Antibody substitutions against a Serratia fonticola lipoprotein

The target was an EexN family lipoprotein from Serratia fonticola, possibly one domain of it: MKLKVMLLIISSILISGCGEEEVKSKQWWIEHPEETVNKYLECKKSGKDTPNCRNISDASIHLSKIHEPMKRIAKEEADKIKKDRGL

The starting antibody Fv, numbered sequentially along each chain, was: VH: QVQLVQSGAEVKKPGSSVKVSCKASGGSFSKSLIGWVRQAPGQGLEWVGSVIPLWGRKNYARKFQGRVTITADKSSNIAYMELTSLRFEDTAVYYCARGRGLGDSILANGLYSAMEVWGQGTTVTVSS VL: QSALTQPPSASGSPGQSVTISCTGTYNDDGDFDFVSWYQQHAGKVPKLMIFEVSKRASGVPDRFSGSKSGNTASLTVSGLQAEDEADYYCSSYDEDDQRIVFGGGTKLTVL

All structures here were predicted, and the binding outcomes were computed from them rather than measured.

The first trial made light-chain p.Gly30Leu in CDR-L1, where the glycine grazed the target's Lys82. Binding was evaluated for this substitution, which was predicted to neither help nor hurt. The leucine found no lasting contact, so its extra bulk apparently went unused, and the starting design remained the baseline.

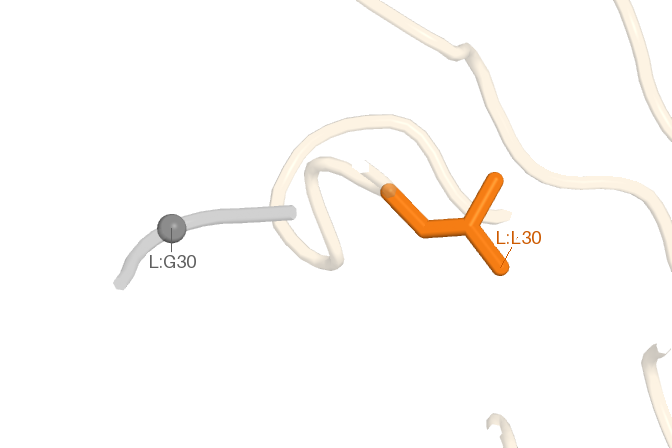
Light-chain p.Gly30Leu, with the old binder overlaid on the new pose and no target residue near enough to draw; close-ups show old side chains gray, new ones orange and target residues blue. Here and below, any dashes link polar atoms that lie close in one sampled model; the text counts only contacts that most of the models share.

Heavy-chain p.Gly101Glu replaced a CDR-H3 glycine that had no stable contact. With it, the binder was expected to bind just as tightly. The glutamate only brushed the target's Arg85, probably too loosely for their opposite charges to matter, and it was not kept.

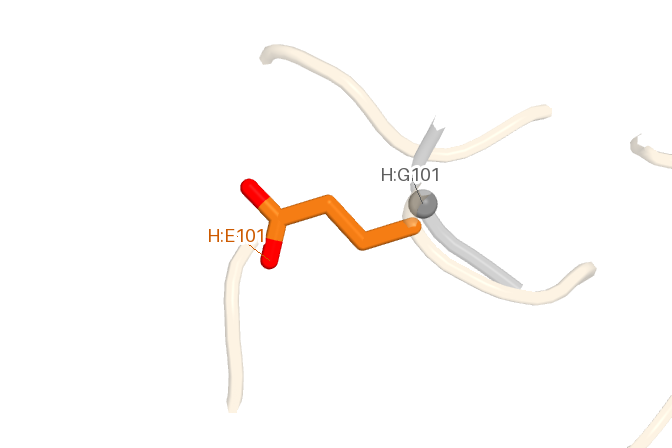
Heavy-chain p.Gly101Glu, with no target residue within drawing range.

Next came heavy-chain p.Tyr112Phe in CDR-H3 and light-chain p.Phe34Trp in CDR-L1. The tyrosine lay against the target's Ile81 and Arg85, the phenylalanine against its Ile81, Lys82 and Leu87. The prediction for this entry was no change from the baseline. Phe112 retained only Ile81 and Trp34 only Lys82, which suggested some tolerance in this patch. Neither was kept.

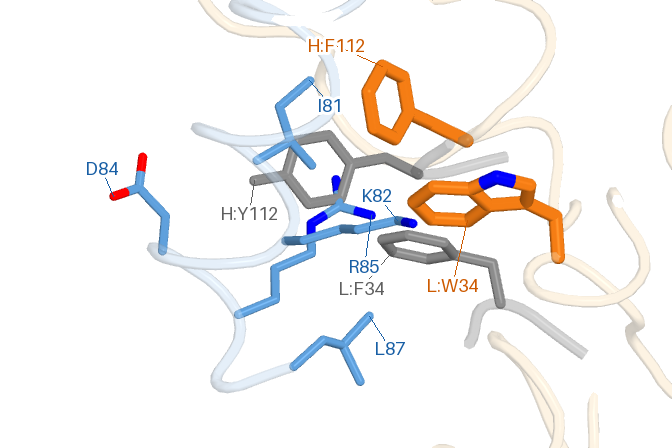
Heavy-chain p.Tyr112Phe and light-chain p.Phe34Trp near target Ile81, Lys82, Arg85 and Leu87.

Heavy-chain p.Tyr112Glu changed the same tyrosine, alongside light-chain p.Glu52Asn in CDR-L2, whose glutamate formed a salt bridge with the target's Arg85. The modelled interaction was undisturbed. Glu112 now paired with Arg85 and still touched Ile81, while Asn52 rested on the target's Leu87. One salt bridge had plausibly stood in for another, and the baseline stayed.

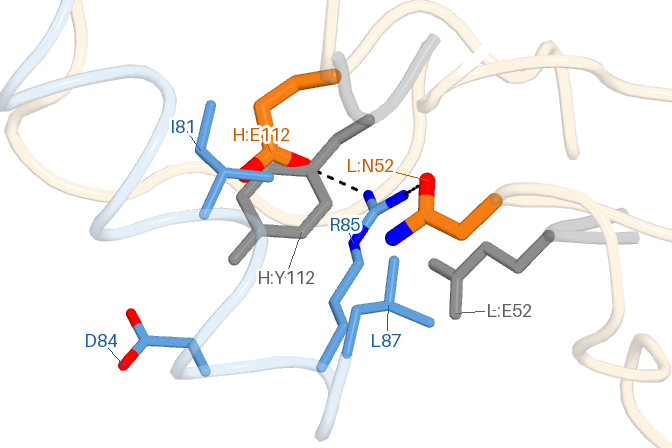
Heavy-chain p.Tyr112Glu and light-chain p.Glu52Asn near target Ile81, Arg85 and Leu87.

The following trial combined heavy-chain p.Ala108Ser with light-chain p.Gly30Glu and p.Asp96Trp. The CDR-H3 alanine sat against the target's Glu77 and Ala78, while Gly30 and Asp96 (CDR-L3) skimmed its Lys82 and Lys65, respectively. Basically, these pushed predicted binding nowhere. Ser108 hydrogen-bonded to the target's Ala74 backbone, Trp96 leaned on Lys65, and Glu30 held nothing. Contacts lost by heavy-chain Trp55 may have offset the gains, and the set was dropped.

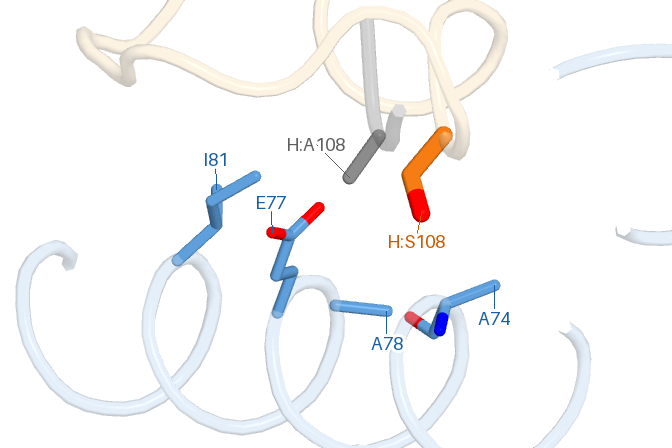
Heavy-chain p.Ala108Ser beside target Ala74, Glu77, Ala78 and Ile81.

Heavy-chain p.Asn109Tyr changed a CDR-H3 residue with no stable contact, and light-chain p.Gln98Asp a CDR-L3 residue that grazed the target's Ile61 and Ser64. Predicted binding after these substitutions improved, and both entered the baseline. Tyr109 also lacked a partner and Asp98 merely brushed Ile61, so their own contacts did not explain the gain. The effect may have been indirect, since heavy-chain Ser105 gained a hydrogen bond to the target's Glu77.

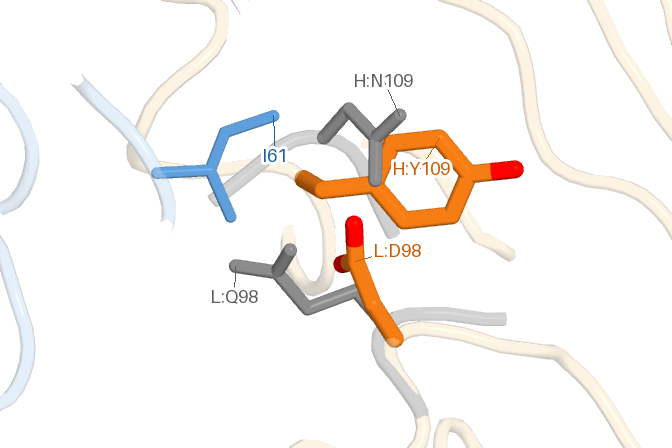
Heavy-chain p.Asn109Tyr and light-chain p.Gln98Asp with target Ile61, the old binder overlaid on the new pose.

Heavy-chain p.Leu107Phe was tried with light-chain p.Lys55Phe and p.Glu95Val. The CDR-H3 leucine nestled among the target's Tyr40, Ser60, Ile61, Met70 and Ala74. Lys55 (CDR-L2) touched target Leu87, and the Glu95 backbone (CDR-L3) hydrogen-bonded to target Lys65. On evaluation, the set neither helped nor hurt predicted binding and was left out. Phe107 kept the leucine's neighbors and added Ser64 and Glu77, so this largely hydrophobic site seemed to have room for a ring. Phe55 stayed on Leu87, and Val95 lost the hydrogen bond.

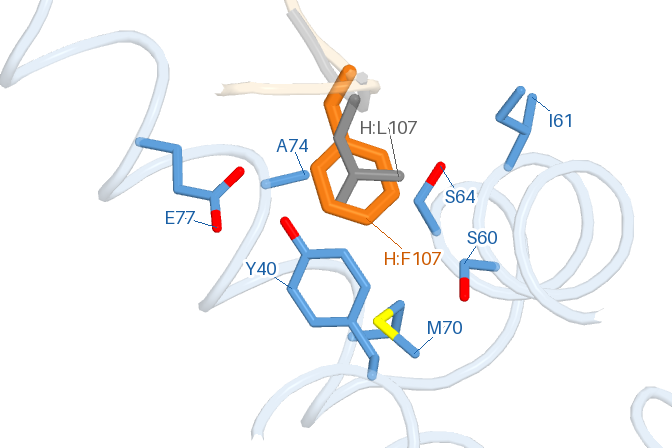
Heavy-chain p.Leu107Phe among target Tyr40, Ser60, Ile61, Met70 and Ala74.

Heavy-chain p.Leu107Phe was then paired with heavy-chain p.Ser105Asp, at the CDR-H3 serine hydrogen-bonded to the target's Glu77. With these, the binder was expected to bind less tightly, and neither was kept. Phe107 sat much as before. Asp105 formed a salt bridge with the target's Lys44 but brought a negative charge close to Glu77. That repulsion was a reasonable suspect, although the aspartate was not tested alone.

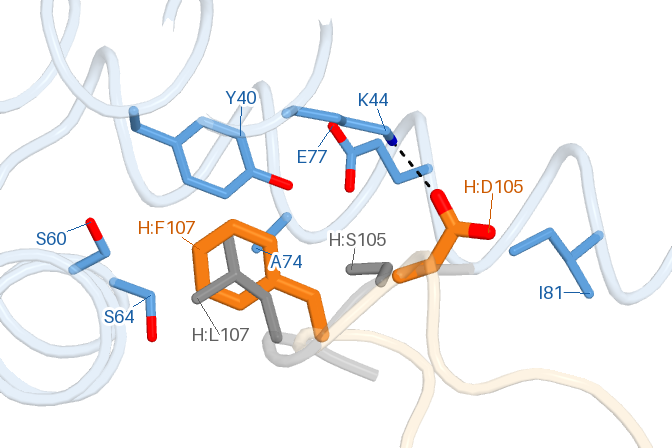
Heavy-chain p.Ser105Asp and p.Leu107Phe with target Tyr40, Lys44, Glu77 and Ile81.

Another trial made heavy-chain p.Leu54Arg, p.Trp55Phe and p.Asp104Asn. In CDR-H2, Leu54 skimmed the target's Gly47 and Asp49, while Trp55 lay against its Tyr40, Cys43 and Lys44 and made a backbone hydrogen bond to its Ser57. The Asp104 backbone, in CDR-H3, bonded to that same Lys44. This entry was a predicted regression from the baseline and was discarded. Arg54 only grazed Gly47, Phe55 only grazed Ser57, and Asn104 lost contact. The smaller ring probably covered less surface, though the blame could have been shared.

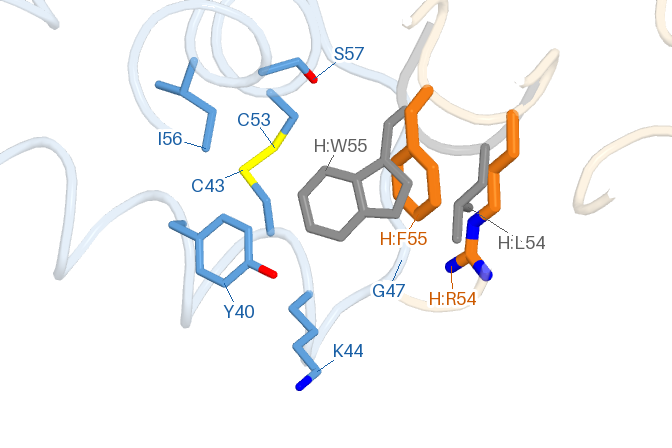
Heavy-chain p.Leu54Arg and p.Trp55Phe near target Tyr40, Cys43, Lys44, Gly47 and Ser57.

Heavy-chain p.Gly101Glu, p.Ser105Asp and p.Leu111Pro all fell in CDR-H3. Gly101 brushed the target's Arg85, Ser105 bonded to its Glu77, and Leu111 covered its Ala78, Ile81 and Lys82, with a backbone hydrogen bond to Arg85. Due to these substitutions, the modelled interaction was undermined, and the baseline stood. Glu101 held nothing, and Asp105 again paired with target Lys44 while crowding Glu77. Pro111 gave up Ala78 and Lys82. Either repulsion or lost packing could have been responsible.

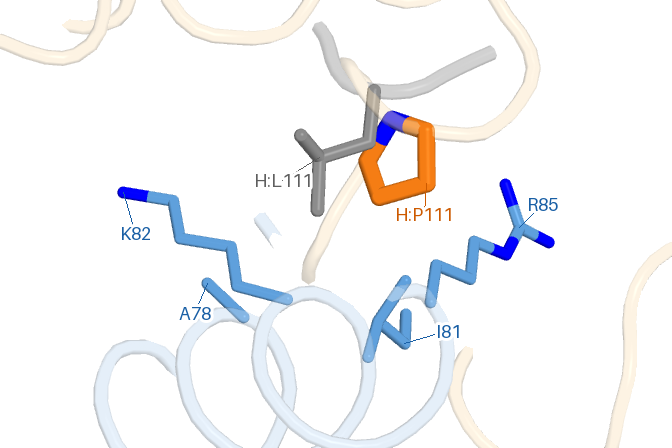
Heavy-chain p.Leu111Pro beside target Ala78, Ile81, Lys82 and Arg85.

Heavy-chain p.Arg57Ile came with light-chain p.Glu95Gln and p.Asp96Glu. The CDR-H2 arginine rested on the target's Ile61, while Glu95 bonded through its backbone to target Lys65 and Asp96 grazed that lysine. Basically, the combination pushed predicted binding downward and was set aside. Both new light-chain residues made backbone hydrogen bonds to Lys65. Ile57 touched the target's Ser57 instead of Ile61, so it may have been too short to span that stretch of helix.

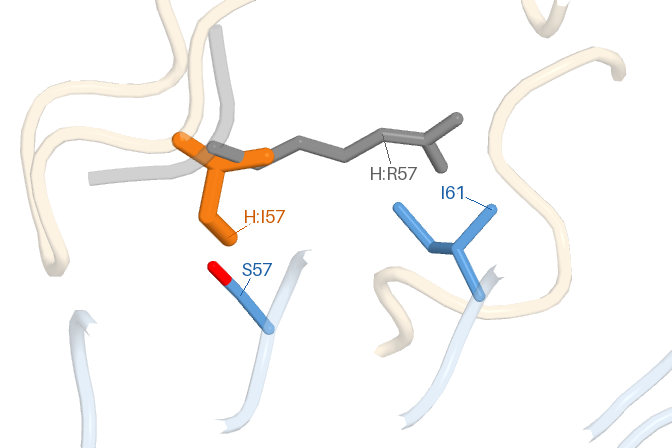
Heavy-chain p.Arg57Ile with target Ser57 and Ile61.

Heavy-chain p.Ile106Phe, p.Gly110Leu and p.Tyr112Leu were then made in CDR-H3. Ile106 touched the target's Tyr40 and Ser57, Gly110 had no regular partner, and Tyr112 lay on target Ile81. Modelled binding after these substitutions improved, and all joined the baseline. Phe106 packed against Tyr40 and made backbone hydrogen bonds to it and to the target's Glu77. Leu110 made no lasting contact, and Leu112 kept Ile81. A better-seated loop was a plausible reason, but no single substitution could be credited.

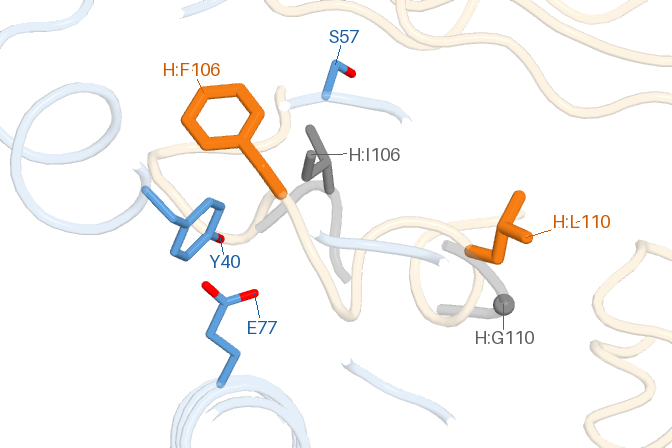
Heavy-chain p.Ile106Phe and p.Gly110Leu with target Tyr40, Ser57 and Glu77.

Heavy-chain p.Asp104Asn was combined with two reversions, heavy-chain p.Leu112Tyr and light-chain p.Asp98Gln. Asp104 touched and backbone-bonded to the target's Lys44, Leu112 sat on its Ile81, and Asp98 by now formed a salt bridge with its Lys65. Binding was evaluated for the set, which was predicted to hurt it, so the baseline stayed. Asn104 preserved its contacts and Tyr112 added target Arg85, but Gln98 touched Lys65 without a salt bridge. Removing negative charge beside both lysines probably weakened the attraction.

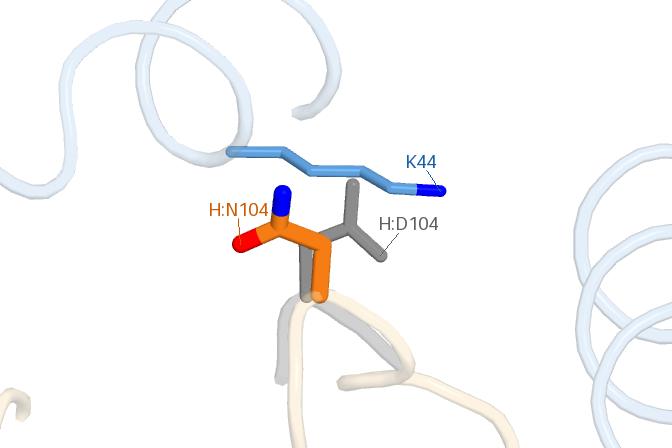
Heavy-chain p.Asp104Asn beside target Lys44.

Next were heavy-chain p.Leu111Phe and light-chain p.Asp33Glu and p.Asp98Glu. Leu111 rested on the target's Ala78, while Asp33 (CDR-L1) and Asp98 formed salt bridges with its Lys82 and Lys65, respectively. With these, the binder was expected to bind far less tightly, and none was kept. Glu98 preserved its salt bridge, but Glu33 only skimmed Lys82 and Phe111 lost contact. The larger side chains at 33 and 111 may have fitted poorly, showing that conserving charge or hydrophobicity was no guarantee.

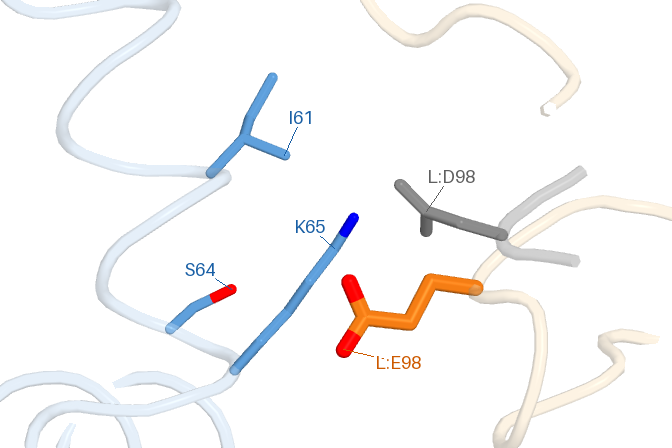
Light-chain p.Asp98Glu with target Ile61, Ser64 and Lys65.

Heavy-chain p.Arg57Tyr was tried alone. In this baseline, the arginine hydrogen-bonded to the target's Ser57 and Ser60 and lay against its Ser57 and Ile61. The entry was a predicted improvement and became the baseline. The tyrosine gave up those hydrogen bonds but packed across target Tyr40, Ser57, Ser60 and Ile61, while heavy-chain Trp55 gained packing on target Gly47 and Lys48. A broad ring seemed to suit this uncharged patch better than a flexible cation, and it offered a reach that isoleucine had lacked.

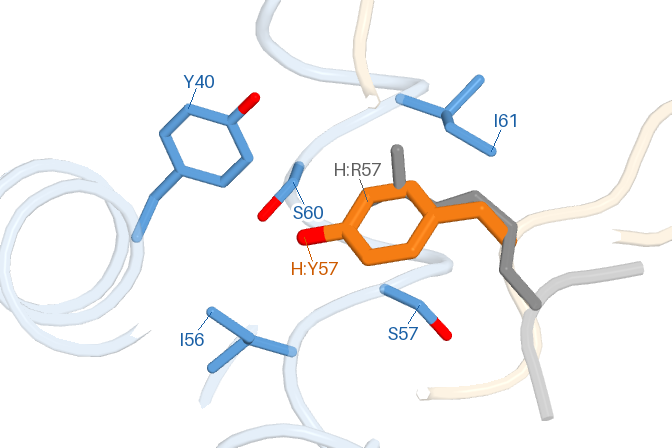
Heavy-chain p.Arg57Tyr among target Tyr40, Ile56, Ser57, Ser60 and Ile61.

Heavy-chain p.Trp55Lys was paired with light-chain p.Glu52Gln. The tryptophan lay against the target's Cys43, Gly47, Lys48, Cys53 and Arg54, with hydrogen bonds to its Lys48 backbone and Ser57. The glutamate touched target Leu87 and formed a salt bridge with Arg85. Due to this pair, the modelled interaction was severely undermined, and both were dropped. No reliable pose emerged, so new contacts could not be read. Trading a large ring for a positive charge near Lys48 and Arg54 was a likely cause, perhaps compounded by neutralizing Glu52.

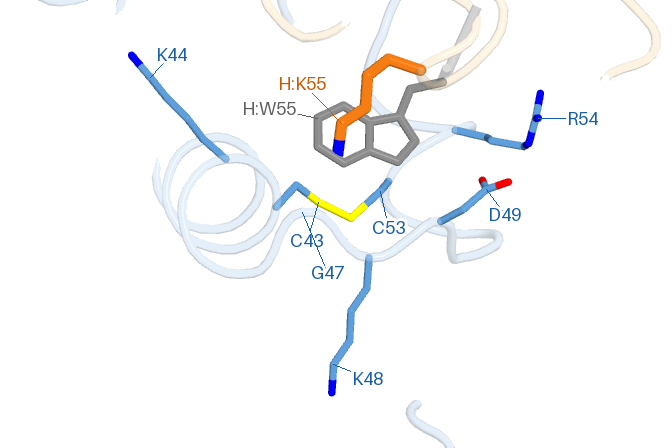
Heavy-chain p.Trp55Lys, overlaid on the earlier design's pose, with target Cys43, Gly47, Lys48, Cys53 and Arg54.

Heavy-chain p.Trp55Tyr changed only that tryptophan, with the same contacts around the target's Cys43, Lys48 and Cys53. Basically, it pushed predicted binding sharply downward and was not kept. The tyrosine just grazed target Arg54 and Ser57, the pose shifted, and heavy-chain Tyr57 lost its packing on target Tyr40 and Ser57. As phenylalanine had hinted, being aromatic was apparently insufficient. The site seemed to need the indole's larger surface, and perhaps its hydrogen-bond donor.

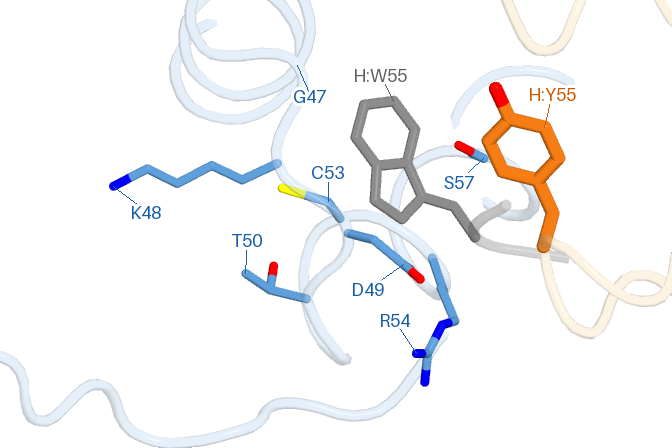
Heavy-chain p.Trp55Tyr near target Gly47, Lys48, Cys53, Arg54 and Ser57.

Heavy-chain p.Leu54Ile and p.Ala108Gly were made together. Leu54 touched the target's Asp49, and Ala108 sat on its Glu77 and Ala78, with a backbone hydrogen bond to Glu77. Predicted binding after these substitutions deteriorated, and the baseline stood. Gly108 kept the hydrogen bond but lost the packing. Ile54 added target Lys48, while heavy-chain Trp55 lost its hold on that residue. Either the missing methyl group or the disturbed tryptophan could have accounted for the decline.

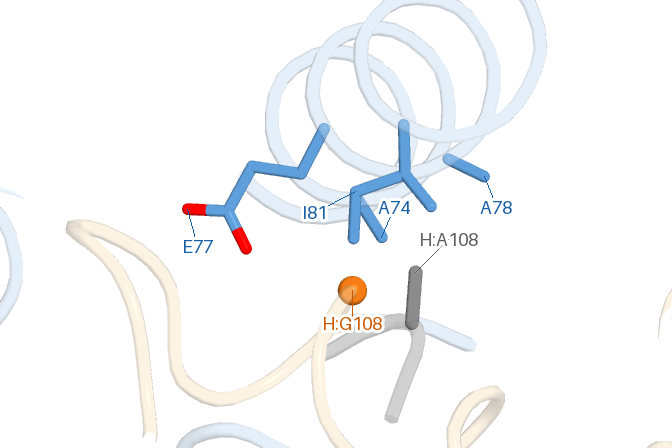
Heavy-chain p.Ala108Gly beside target Ala74, Glu77, Ala78 and Ile81.

The best design overall carried heavy-chain p.Arg57Tyr, p.Ile106Phe, p.Asn109Tyr, p.Gly110Leu and p.Tyr112Leu, plus light-chain p.Gln98Asp. It was predicted to bind far better than the start, with moderate confidence in the modelled interface. Its sequence was: VH: QVQLVQSGAEVKKPGSSVKVSCKASGGSFSKSLIGWVRQAPGQGLEWVGSVIPLWGYKNYARKFQGRVTITADKSSNIAYMELTSLRFEDTAVYYCARGRGLGDSFLAYLLLSAMEVWGQGTTVTVSS VL: QSALTQPPSASGSPGQSVTISCTGTYNDDGDFDFVSWYQQHAGKVPKLMIFEVSKRASGVPDRFSGSKSGNTASLTVSGLQAEDEADYYCSSYDEDDDRIVFGGGTKLTVL

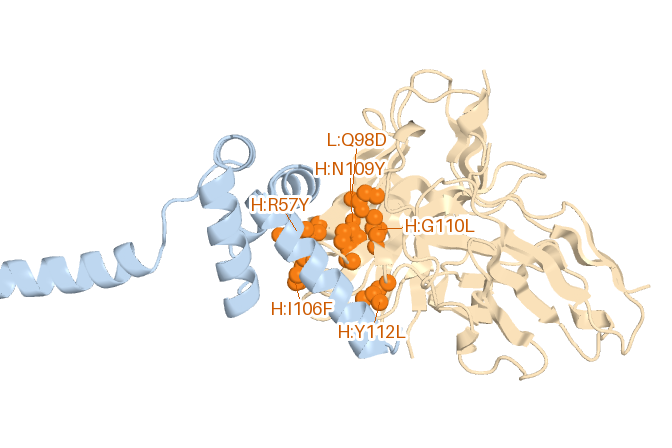
The whole final complex, with the target pale blue, the binder pale orange and side chains that differ from the start as orange spheres.

The predictions most clearly favored tryptophan at heavy-chain 55, against the target's Cys43, Gly47, Lys48, Cys53 and Arg54, and tyrosine at heavy-chain 57, across its Tyr40, Ser57, Ser60 and Ile61. On evidence from combined substitutions, they also favored a hydrophobic CDR-H3. That meant heavy-chain Phe106 on target Tyr40, leucine or phenylalanine at 107 near Met70 and Ala74, Ala108 and Leu111 on Ala78, and Leu112 on Ile81, with the loop's backbone bonding to Glu77.

Around that core, the favored designs placed acidic residues beside the target's basic ones: heavy-chain Asp104 by Lys44, light-chain Asp98 by Lys65, Asp33 near Lys82 and Glu52 by Arg85. The main thing to avoid was replacing heavy-chain Trp55, even with another aromatic. Less certainly, the predictions disfavored aspartate at heavy-chain 105 next to target Glu77, glycine at heavy-chain 108, proline or phenylalanine at heavy-chain 111, and lengthening light-chain Asp33.